# Designing a minibinder against SsgB

The surface this binder covers on SsgB, a sporulation-specific cell division protein from Micromonosporaceae, is the exposed edge of a β-sheet and the sheet face beside it. A strand of the 65-residue binder pairs with that edge, while two helices lie across the face. No experiment backs the structures or outcomes here; all are computed predictions.

Target: MATKRSAWQLLEGHAYSATVDGRVSVGLGYAADDPYAVHLIVSADATAASCWVFARDLLIAGLTGTAGQGDVLVGLQPGGTVVSVVLRNGRDVLGIDLPRLPLCRFAADMLAIVPRGSEAGHVDLDAELRSLLA

Starting binder: MDLSKYKFDIDVYDLGDSYELDIKIEDEDGNEHEFTANFTKEFIKKSSLAEILLIVLNIIDFILR

The two are predicted to dock like this:
Amino acid sequence: MATKRSAWQLLEGHAYSATVDGRVSVGLGYAADDPYAVHLIVSADATAASCWVFARDLLIAGLTGTAGQGDVLVGLQPGGTVVSVVLRNGRDVLGIDLPRLPLCRFAADMLAIVPRGSEAGHVDLDAELRSLLA
Amino acid sequence: MDLSKYKFDIDVYDLGDSYELDIKIEDEDGNEHEFTANFTKEFIKKSSLAEILLIVLNIIDFILR
């Protein structure tokens, strides 16, 4: 018998890029068995979604300041109610403005599932290594 | 009803700006999935059903993989 715990956050955002400036529907997903990562799903219409993966701690740090790691930057805008997520994939850049309160709620849910410092207890490292080496 | 094969427990809370769903699903092997899903009221108001389904299915695919 096993229990898998997850948290989901569904919210509206505003996307901007070289070619897009408009409303998007956004989903965030977090699962206890992948405790270091969040999944971000973005859809501007019902035909397609883009999916991104980045660090849980980066999202959390971006709720109170500006933090970046690799191709992802998360930052709290002046005024304190909007968080920007900037995603780079090669030369493509996508910015998404999201309301802060739902993100704080999602962060609390993530930390309730896997507190800081307990992440390694939720990862089967041998299974991860076998998956990579197969 | 096939409740004897699957056990569901769904609680819904209105948080003012959002709905929160606490969902527990137990499969026939006894494996349990617990979901805390928050939907802002703005998301529900502005997203089409098709957009909601697309996003939800992508999250499910990630989580149940």
């Amino acid at each position: 018998m096993a229990t898998k715990r997850s948290a989901w956050q569904l919210l509206e955002g505003h996307a901007y890029s070289a070619t897009v400036d408009g409303r998007v529907s956004v989903g965030l997903g977090y699962a206890a068995d992948d405790p270091y990562a969040v999944h971000l799903i973005v859809s501007a219409d019902a035909t397609a979604a883009s999916c991104w993966v980045f660090a849980r701690d980066l999202l959390i740090a971006g709720l109170t300041g500006t933090a970046g790691q690799g191709d992802v930057l998360v930052g709290l805008q002046p005024g304190g109610t909007v968080v920007s997520v900037v995603l780079r994939n090669g030369r493509d850049v996508l910015g998404i403005d999201l309301p802060r309160l739902p993100l704080c709620r999602f962060a609390a849910d993530m930390l309730a599932i896997v507190p800081r410092g307990s992440e390694a207890g939720h990862v089967d490292l041998d299974a991860e290594l076998r998956s990579l080496l197969a | 009803m096939d409740l004897s094969k699957y056990k569901f427990d769904i609680d819904v809370y209105d948080l003012g700006d959002s709905y929160e769903l606490d969902i527990k699903i137990e499969d026939e092997d006894g494996n349990e999935h617990e979901f805390t899903a928050n939907f802002t009221k703005e998301f529900i108001k502005k997203s089409s059903l098709a957009e909601i389904l697309l996003i939800v299915l992508n999250i499910i695919d990630f989580i149940l993989r």

Each candidate mutates the binder and is compared with the working design, the best so far.

1. Does valine in place of Glu51, which forms a salt bridge with target Arg23 and touches Asp45 and Ala46, weaken predicted binding? No, it strengthens it, and this becomes the working design. Valine gives up the bridge but keeps the other contacts, so removing a negative charge beside Asp45 probably outweighs the loss.

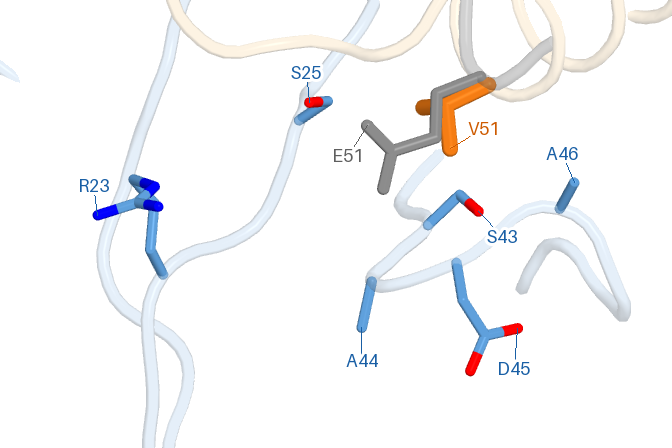
Valine in place of Glu51 near target Arg23, Asp45 and Ala46, with the old side chain gray, the new one orange and the target's residues blue. In every panel, a dashed line is a polar contact in that particular model; the text goes by what most predictions agree on, which may be fewer bonds.

2. Would isoleucine in place of Thr36, whose backbone pairs with target Ser6 and Trp8, be a step backward? No, in the prediction it is more like standing still, and the working design stays. The pairing persists, as expected of hydrogen bonds that need no particular side chain.

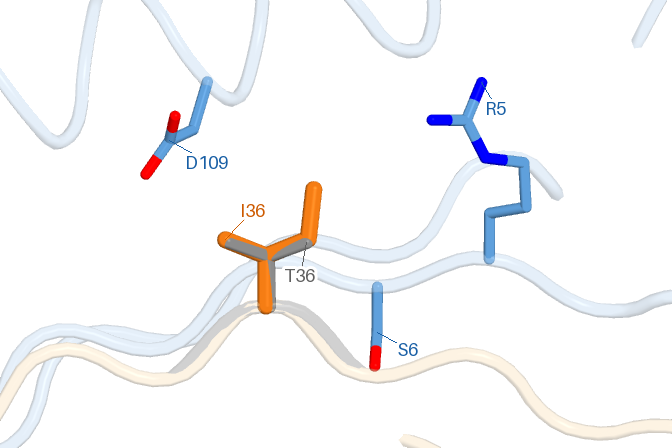
Isoleucine in place of Thr36 beside target Arg5, Ser6 and Asp109.

3. Is a candidate with phenylalanine in place of Ile55 and methionine in place of Phe62 better, worse or the same? Ile55 rests on target Ser25, Val26, Ile41 and Ser43, and Phe62 on Gly29, Tyr30, Ala31 and His39. Predicted binding is far worse. Phe55 adds target Leu10 and Gly27, but Met62 touches only Trp8 and His39. Losing the broad ring at 62 may be the cost, though neither mutation is tested alone.

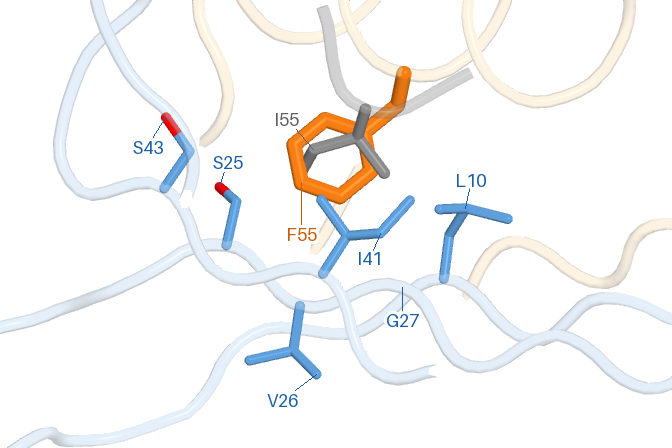
Phenylalanine in place of Ile55 among target Leu10, Ser25, Gly27 and Ile41.

4. With tyrosine in place of His33, asparagine in place of Lys46 and phenylalanine in place of Ile55, is the binder expected to hold less or more avidly? His33 touches target Lys4, Lys46 meets Glu12 and Arg23, and Ile55 sits on the sheet face. About equally avidly, so nothing is kept. Tyr33 and Asn46 retain those partners, and Phe55 again reaches target Leu10 and Gly27. The ring at 55 seems tolerable, which casts more suspicion on Met62.

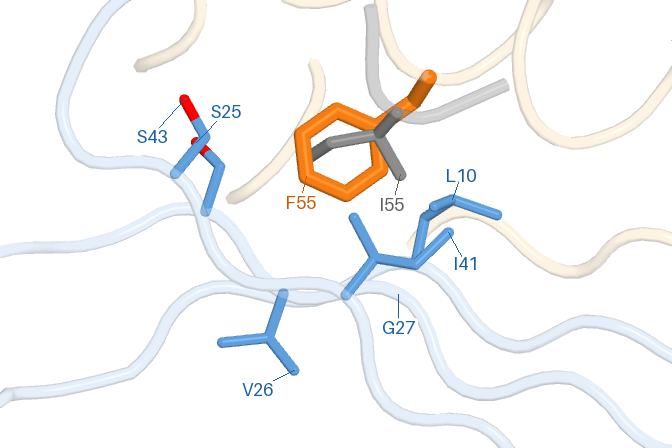
Phenylalanine in place of Ile55 over target Leu10, Val26, Gly27 and Ser43.

5. Is predicted binding impaired by phenylalanine in place of Lys46, which lies against target Glu12 and Arg23? Yes, it is impaired. The ring touches both, but binder Ser47 loses its hydrogen bond to Glu12, and binder Glu42 sits near that like charge. A hydrophobic ring probably suits this charged patch poorly.

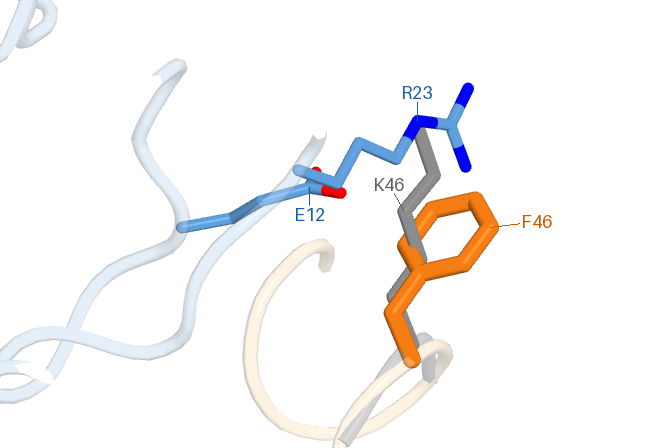
Phenylalanine in place of Lys46 beside target Glu12 and Arg23.

6. Suppose we put isoleucine in place of Thr36, phenylalanine in place of Ile55 and valine in place of Ile63. The first pairs with the target's edge, the second covers its face, and the third touches its Lys4, Ser6 and Trp8. Would this be a poorer binder? No, a better one by prediction, and all three carry forward. Ile36 keeps the pairing, Phe55 adds target Leu10 and Gly27, and Val63 merely grazes Ser6. Fuller coverage of the face may help, but the credit cannot be divided here.

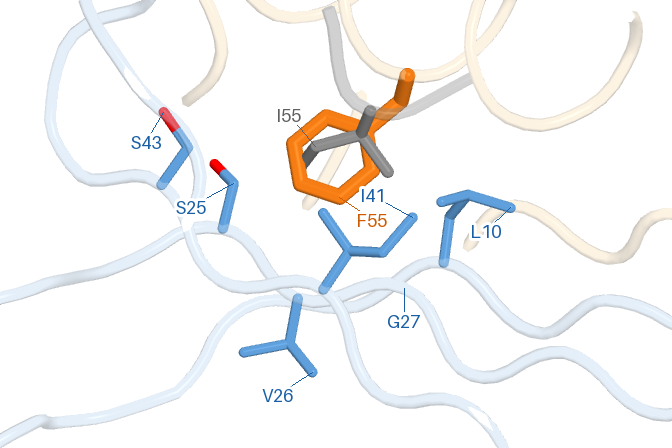
Phenylalanine in place of Ile55 against target Leu10, Ser25, Gly27 and Ile41.

7. Do glycine in place of Asp17 and threonine in place of Glu42 weaken predicted binding? Asp17 forms a salt bridge with target Arg105, and Glu42 touches Glu12. Yes, they weaken it. Gly17 makes no lasting contact, Thr42 hardly reaches Glu12, and binder Arg65 loses its bridge to target Asp33. Thinner contact around the rim could explain this, as could a looser loop with glycine.

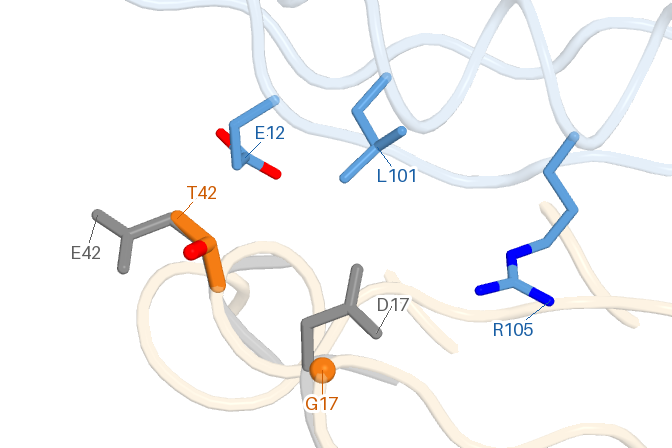
Threonine in place of Glu42 and glycine in place of Asp17, with target Glu12, Leu101 and Arg105.

8. Would serine in place of Ile36, threonine in place of Asn38 and isoleucine in place of Phe55 be a step backward? The first two pair with the target's edge, Asn38 also bonding to its Gln9, while Phe55 spans the face. Yes, predicted binding worsens greatly. Thr38 loses the side-chain bond to Gln9, Ile55 gives up target Leu10 and Gly27, and binder Glu32 unpairs from target Ala2 and Lys4. Both edge and face appear to suffer.

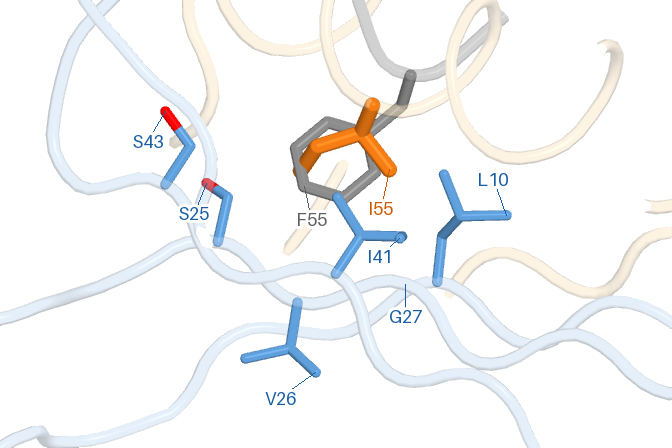
Isoleucine in place of Phe55 near target Leu10, Ser25, Gly27 and Ile41.

9. Is a candidate with tyrosine in place of His33, which brushes target Lys4, and isoleucine in place of Asn58, which meets target Ile41, better, worse or the same? Better in the prediction, and both are kept. Tyr33 settles against Lys4, and Ile58 stays on Ile41. A hydrocarbon side chain plausibly suits that greasy neighbor better than an amide, though either mutation could be responsible.

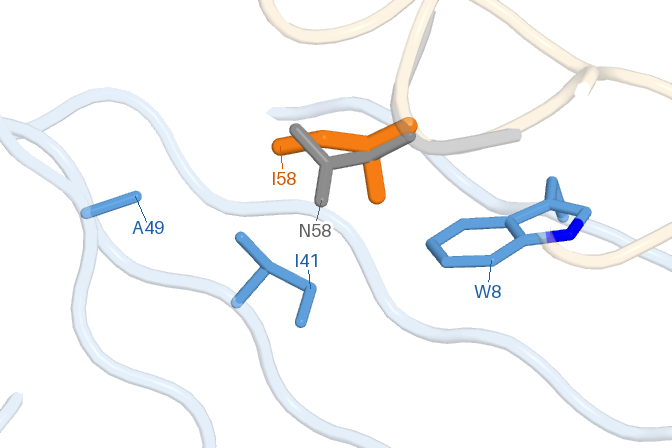
Isoleucine in place of Asn58 near target Trp8, Ile41 and Ala49.

10. With leucine in place of Phe43 and isoleucine in place of Ser47, is the binder expected to hold less or more avidly? Phe43 covers target Leu10, Leu11, Glu12 and Ser25, and Ser47 hydrogen-bonds to the last two. Much less avidly. Leu43 keeps the same neighbors, while Ile47 loses the bonds and scarcely meets Ser25. Leucine may fill the space less well, and isoleucine may be too bulky for this polar spot.

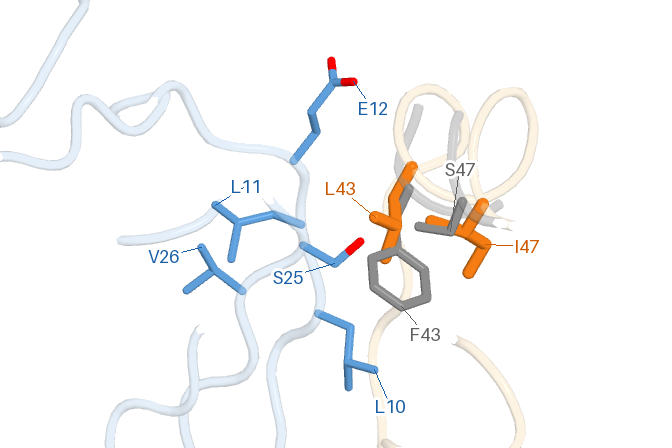
Leucine in place of Phe43 and isoleucine in place of Ser47, with target Leu10, Glu12 and Ser25.

11. Is predicted binding impaired by isoleucine in place of Val63, which lightly touches target Lys4, Ser6 and Trp8? Yes, it is. Ile63 only skims Ser6, binder Ile59 leaves target Leu10, and binder Arg65 loses a backbone bond to Lys4. The extra carbon may shift the helix end, and this reversal suggests valine contributed to the gain in candidate 6.

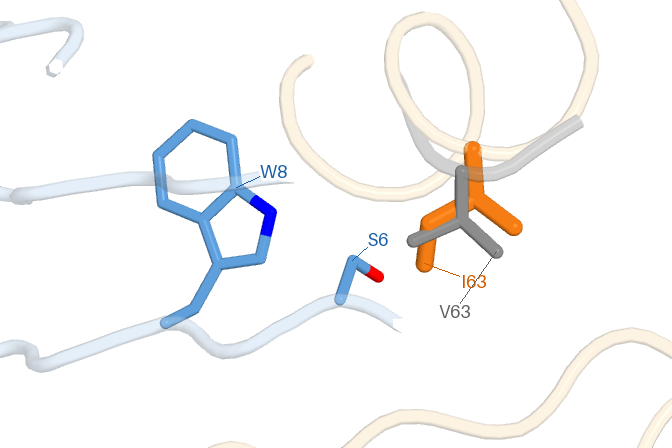
Isoleucine in place of Val63 beside target Ser6 and Trp8.

12. Suppose we put tryptophan in place of both Asp17, the partner of target Arg105, and Lys46, beside target Glu12 and Arg23. Would this be a poorer binder? Yes, far poorer by prediction. Trp17 lies against target Leu101, Pro102 and Arg105, and Trp46 keeps the lysine's contacts. These contacts don't explain the drop, although Phe46 has already suggested that rings suit position 46 badly.

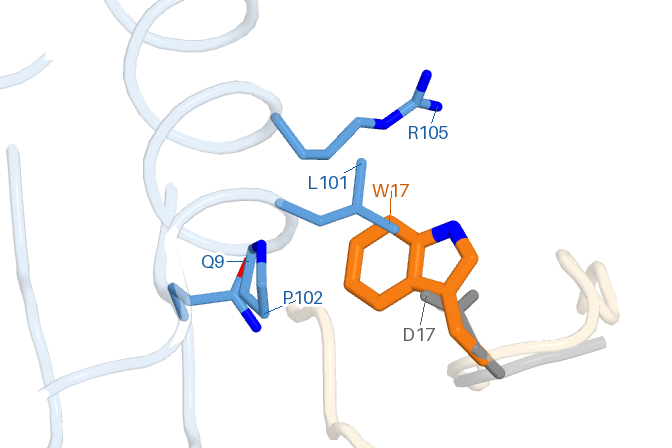
Tryptophan in place of Asp17 near target Leu101, Pro102 and Arg105.

13. Does valine in place of Phe43, which covers target Leu10, Leu11, Glu12 and Ser25, weaken predicted binding? Yes, it does. Valine no longer reaches Ser25. Taken with the leucine candidate, this suggests the site needs the size and flat shape of a ring.

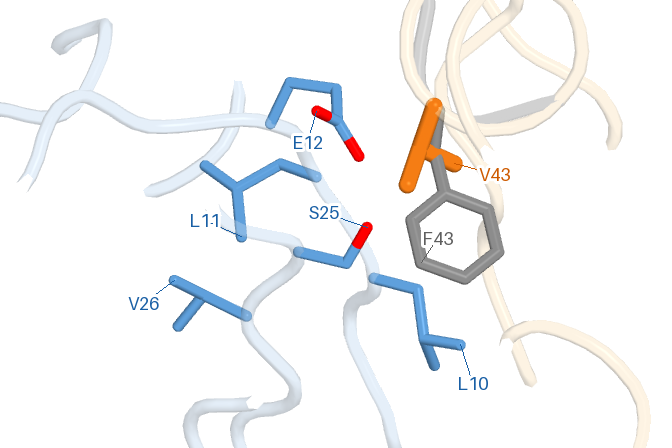
Valine in place of Phe43 near target Leu10, Leu11, Glu12 and Ser25.

14. Would phenylalanine in place of Asn38, histidine in place of both Lys46 and Val51, and leucine in place of Ile59 be a step backward? On the target, these respectively meet Gln9, Glu12 and Arg23, Asp45 and Ala46, and Trp8 and Leu10. Yes, predicted binding worsens sharply. Phe38 loses the hydrogen bonds to Gln9, and His46 a backbone bond to Arg23. His51 gains bonds to target Ser43 and Asp45, and Leu59 adds Ile41. The lost bonds may matter more, but no single cause is isolated.

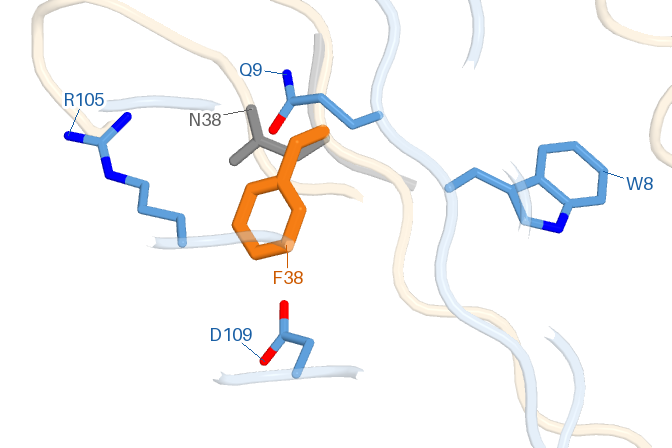
Phenylalanine in place of Asn38 near target Gln9, Arg105 and Asp109.

15. Is a candidate with lysine in place of Leu15, alanine in place of Ser47 and glutamate in place of Ala50 better, worse or the same? Leu15 grazes target Arg105, Ser47 bonds to Glu12 and Ser25, and Ala50 grazes Ala46. About the same in the prediction, so none is kept. Lys15 sits near the like-charged Arg105, Ala47 loses the bonds, and Glu50 stays peripheral. Small size may matter more at 47 than hydrogen bonding.

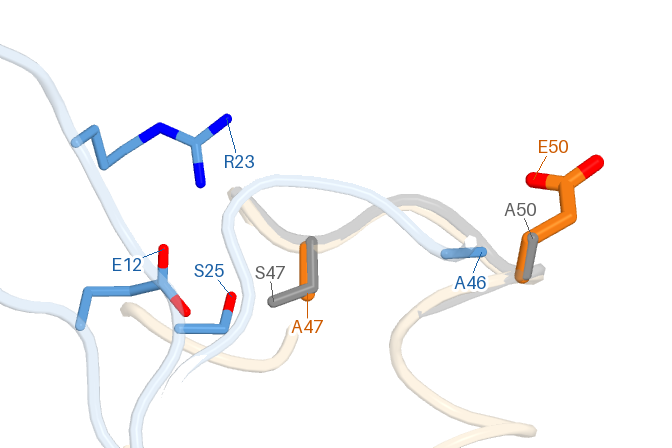
Alanine in place of Ser47 and glutamate in place of Ala50, with target Glu12, Ser25 and Ala46.

16. With valine in place of Ile23, asparagine in place of Lys46, glutamate in place of Ala50 and methionine in place of Leu57, is the binder expected to hold less or more avidly? Only Lys46, against target Glu12 and Arg23, makes substantial contact. More avidly, and all four carry forward. Asn46 hydrogen-bonds to Glu12, and binder Phe35 and Val63 settle onto target Trp8, although binder Asp17 loses its salt bridge. Asn46 brought no clear gain in candidate 4, so changes within the binder's fold may contribute.

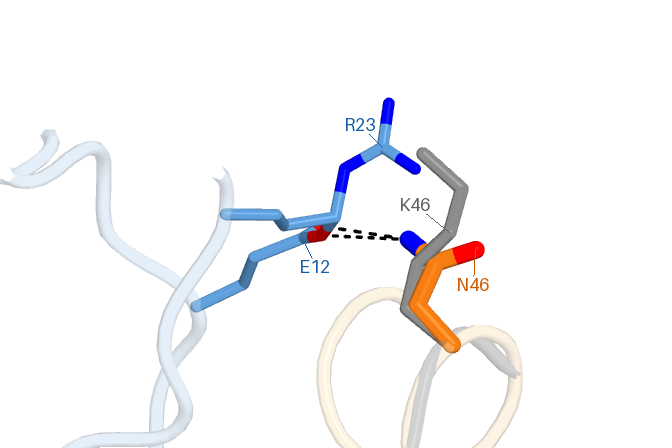
Asparagine in place of Lys46 beside target Glu12 and Arg23.

17. Is predicted binding impaired by aspartate in place of both Asn38 and Phe62, serine in place of Thr40 and arginine in place of Phe55? Asn38 and Thr40 pair with the target's edge, while the rings cover its face, including Leu10, Ile41 and Trp8. Yes, severely. The complex cannot be modelled reliably, so the new contacts are unknown. Burying charges against a largely hydrophobic surface is a likely cause.

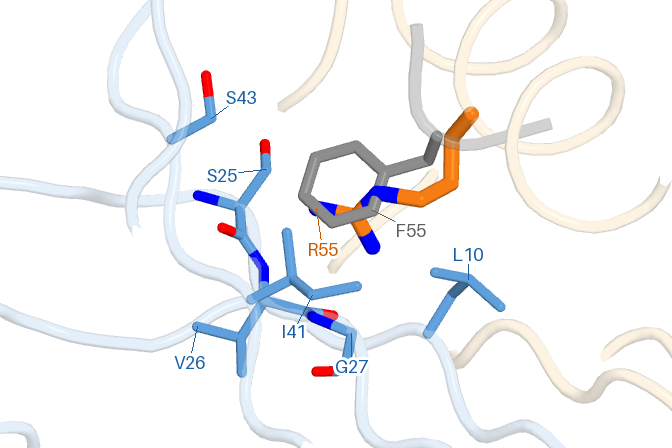
Arginine in place of Phe55, laid onto the earlier design's pose, with target Leu10, Ser25 and Ile41.

18. Suppose we put lysine in place of Leu54, which touches target Ala46. Would this be a poorer binder? No, it is predicted to be about as good, and leucine stays. Lys54 hydrogen-bonds to target Ser43 and the backbone of Asp45, Ala46 and Ala48. Those bonds may only repay the cost of shedding water and fixing a flexible side chain.

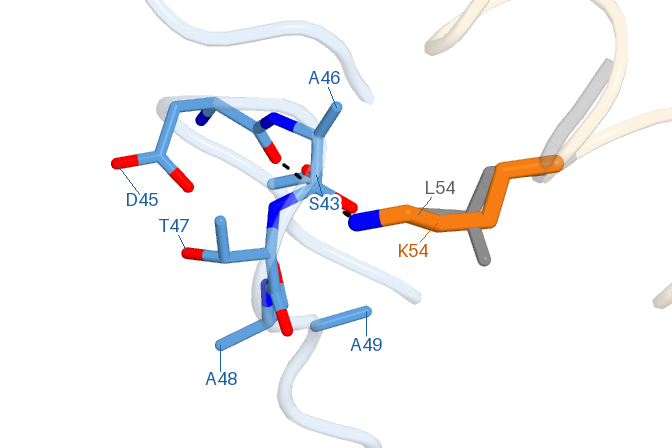
Lysine in place of Leu54 near target Ser43, Asp45, Ala46 and Ala48.

The best design overall is candidate 16, which accumulates the mutations of candidates 1, 6 and 9. It has a confidently modelled interface and is predicted to bind far better than the start.

Final binder: MDLSKYKFDIDVYDLGDSYELDVKIEDEDGNEYEFIANFTKEFIKNSSLEVILLFVMIIIDFVLR

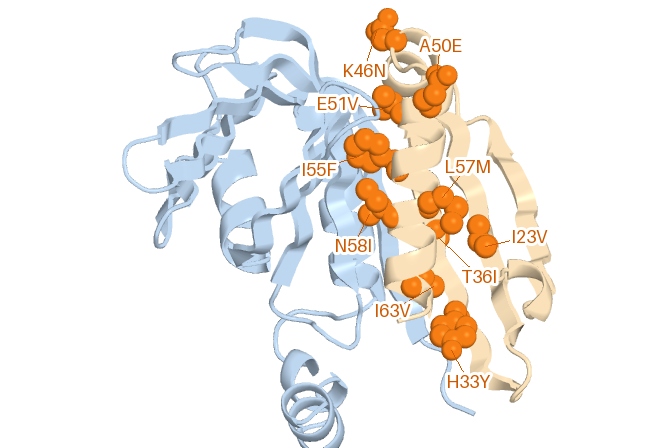
The final complex, with the target pale blue, the binder pale orange and side chains that differ from the start as orange spheres.

What does SsgB want? The predictions favor a binder strand, positions 32 to 40, paired with the target's edge from Lys4 to Leu10, with Asn38 bonding to target Gln9. On the face, they favor aromatic rings at binder positions 43, 55 and 62, and aliphatic side chains at 58 and 59, together covering target Trp8, Leu10, Ser25 and Ile41. The evidence is most direct for Phe43, since the others change only in groups.

At the margins, the predictions favor compact residues: valine at 51 and 63, asparagine or lysine at 46, and something small at 47. They argue against rings at 46, a negative charge at 51, a shrunken side chain at 43 and charges in the hydrophobic center. Extra hydrogen bonds or salt bridges around the rim do not by themselves promise better predicted binding.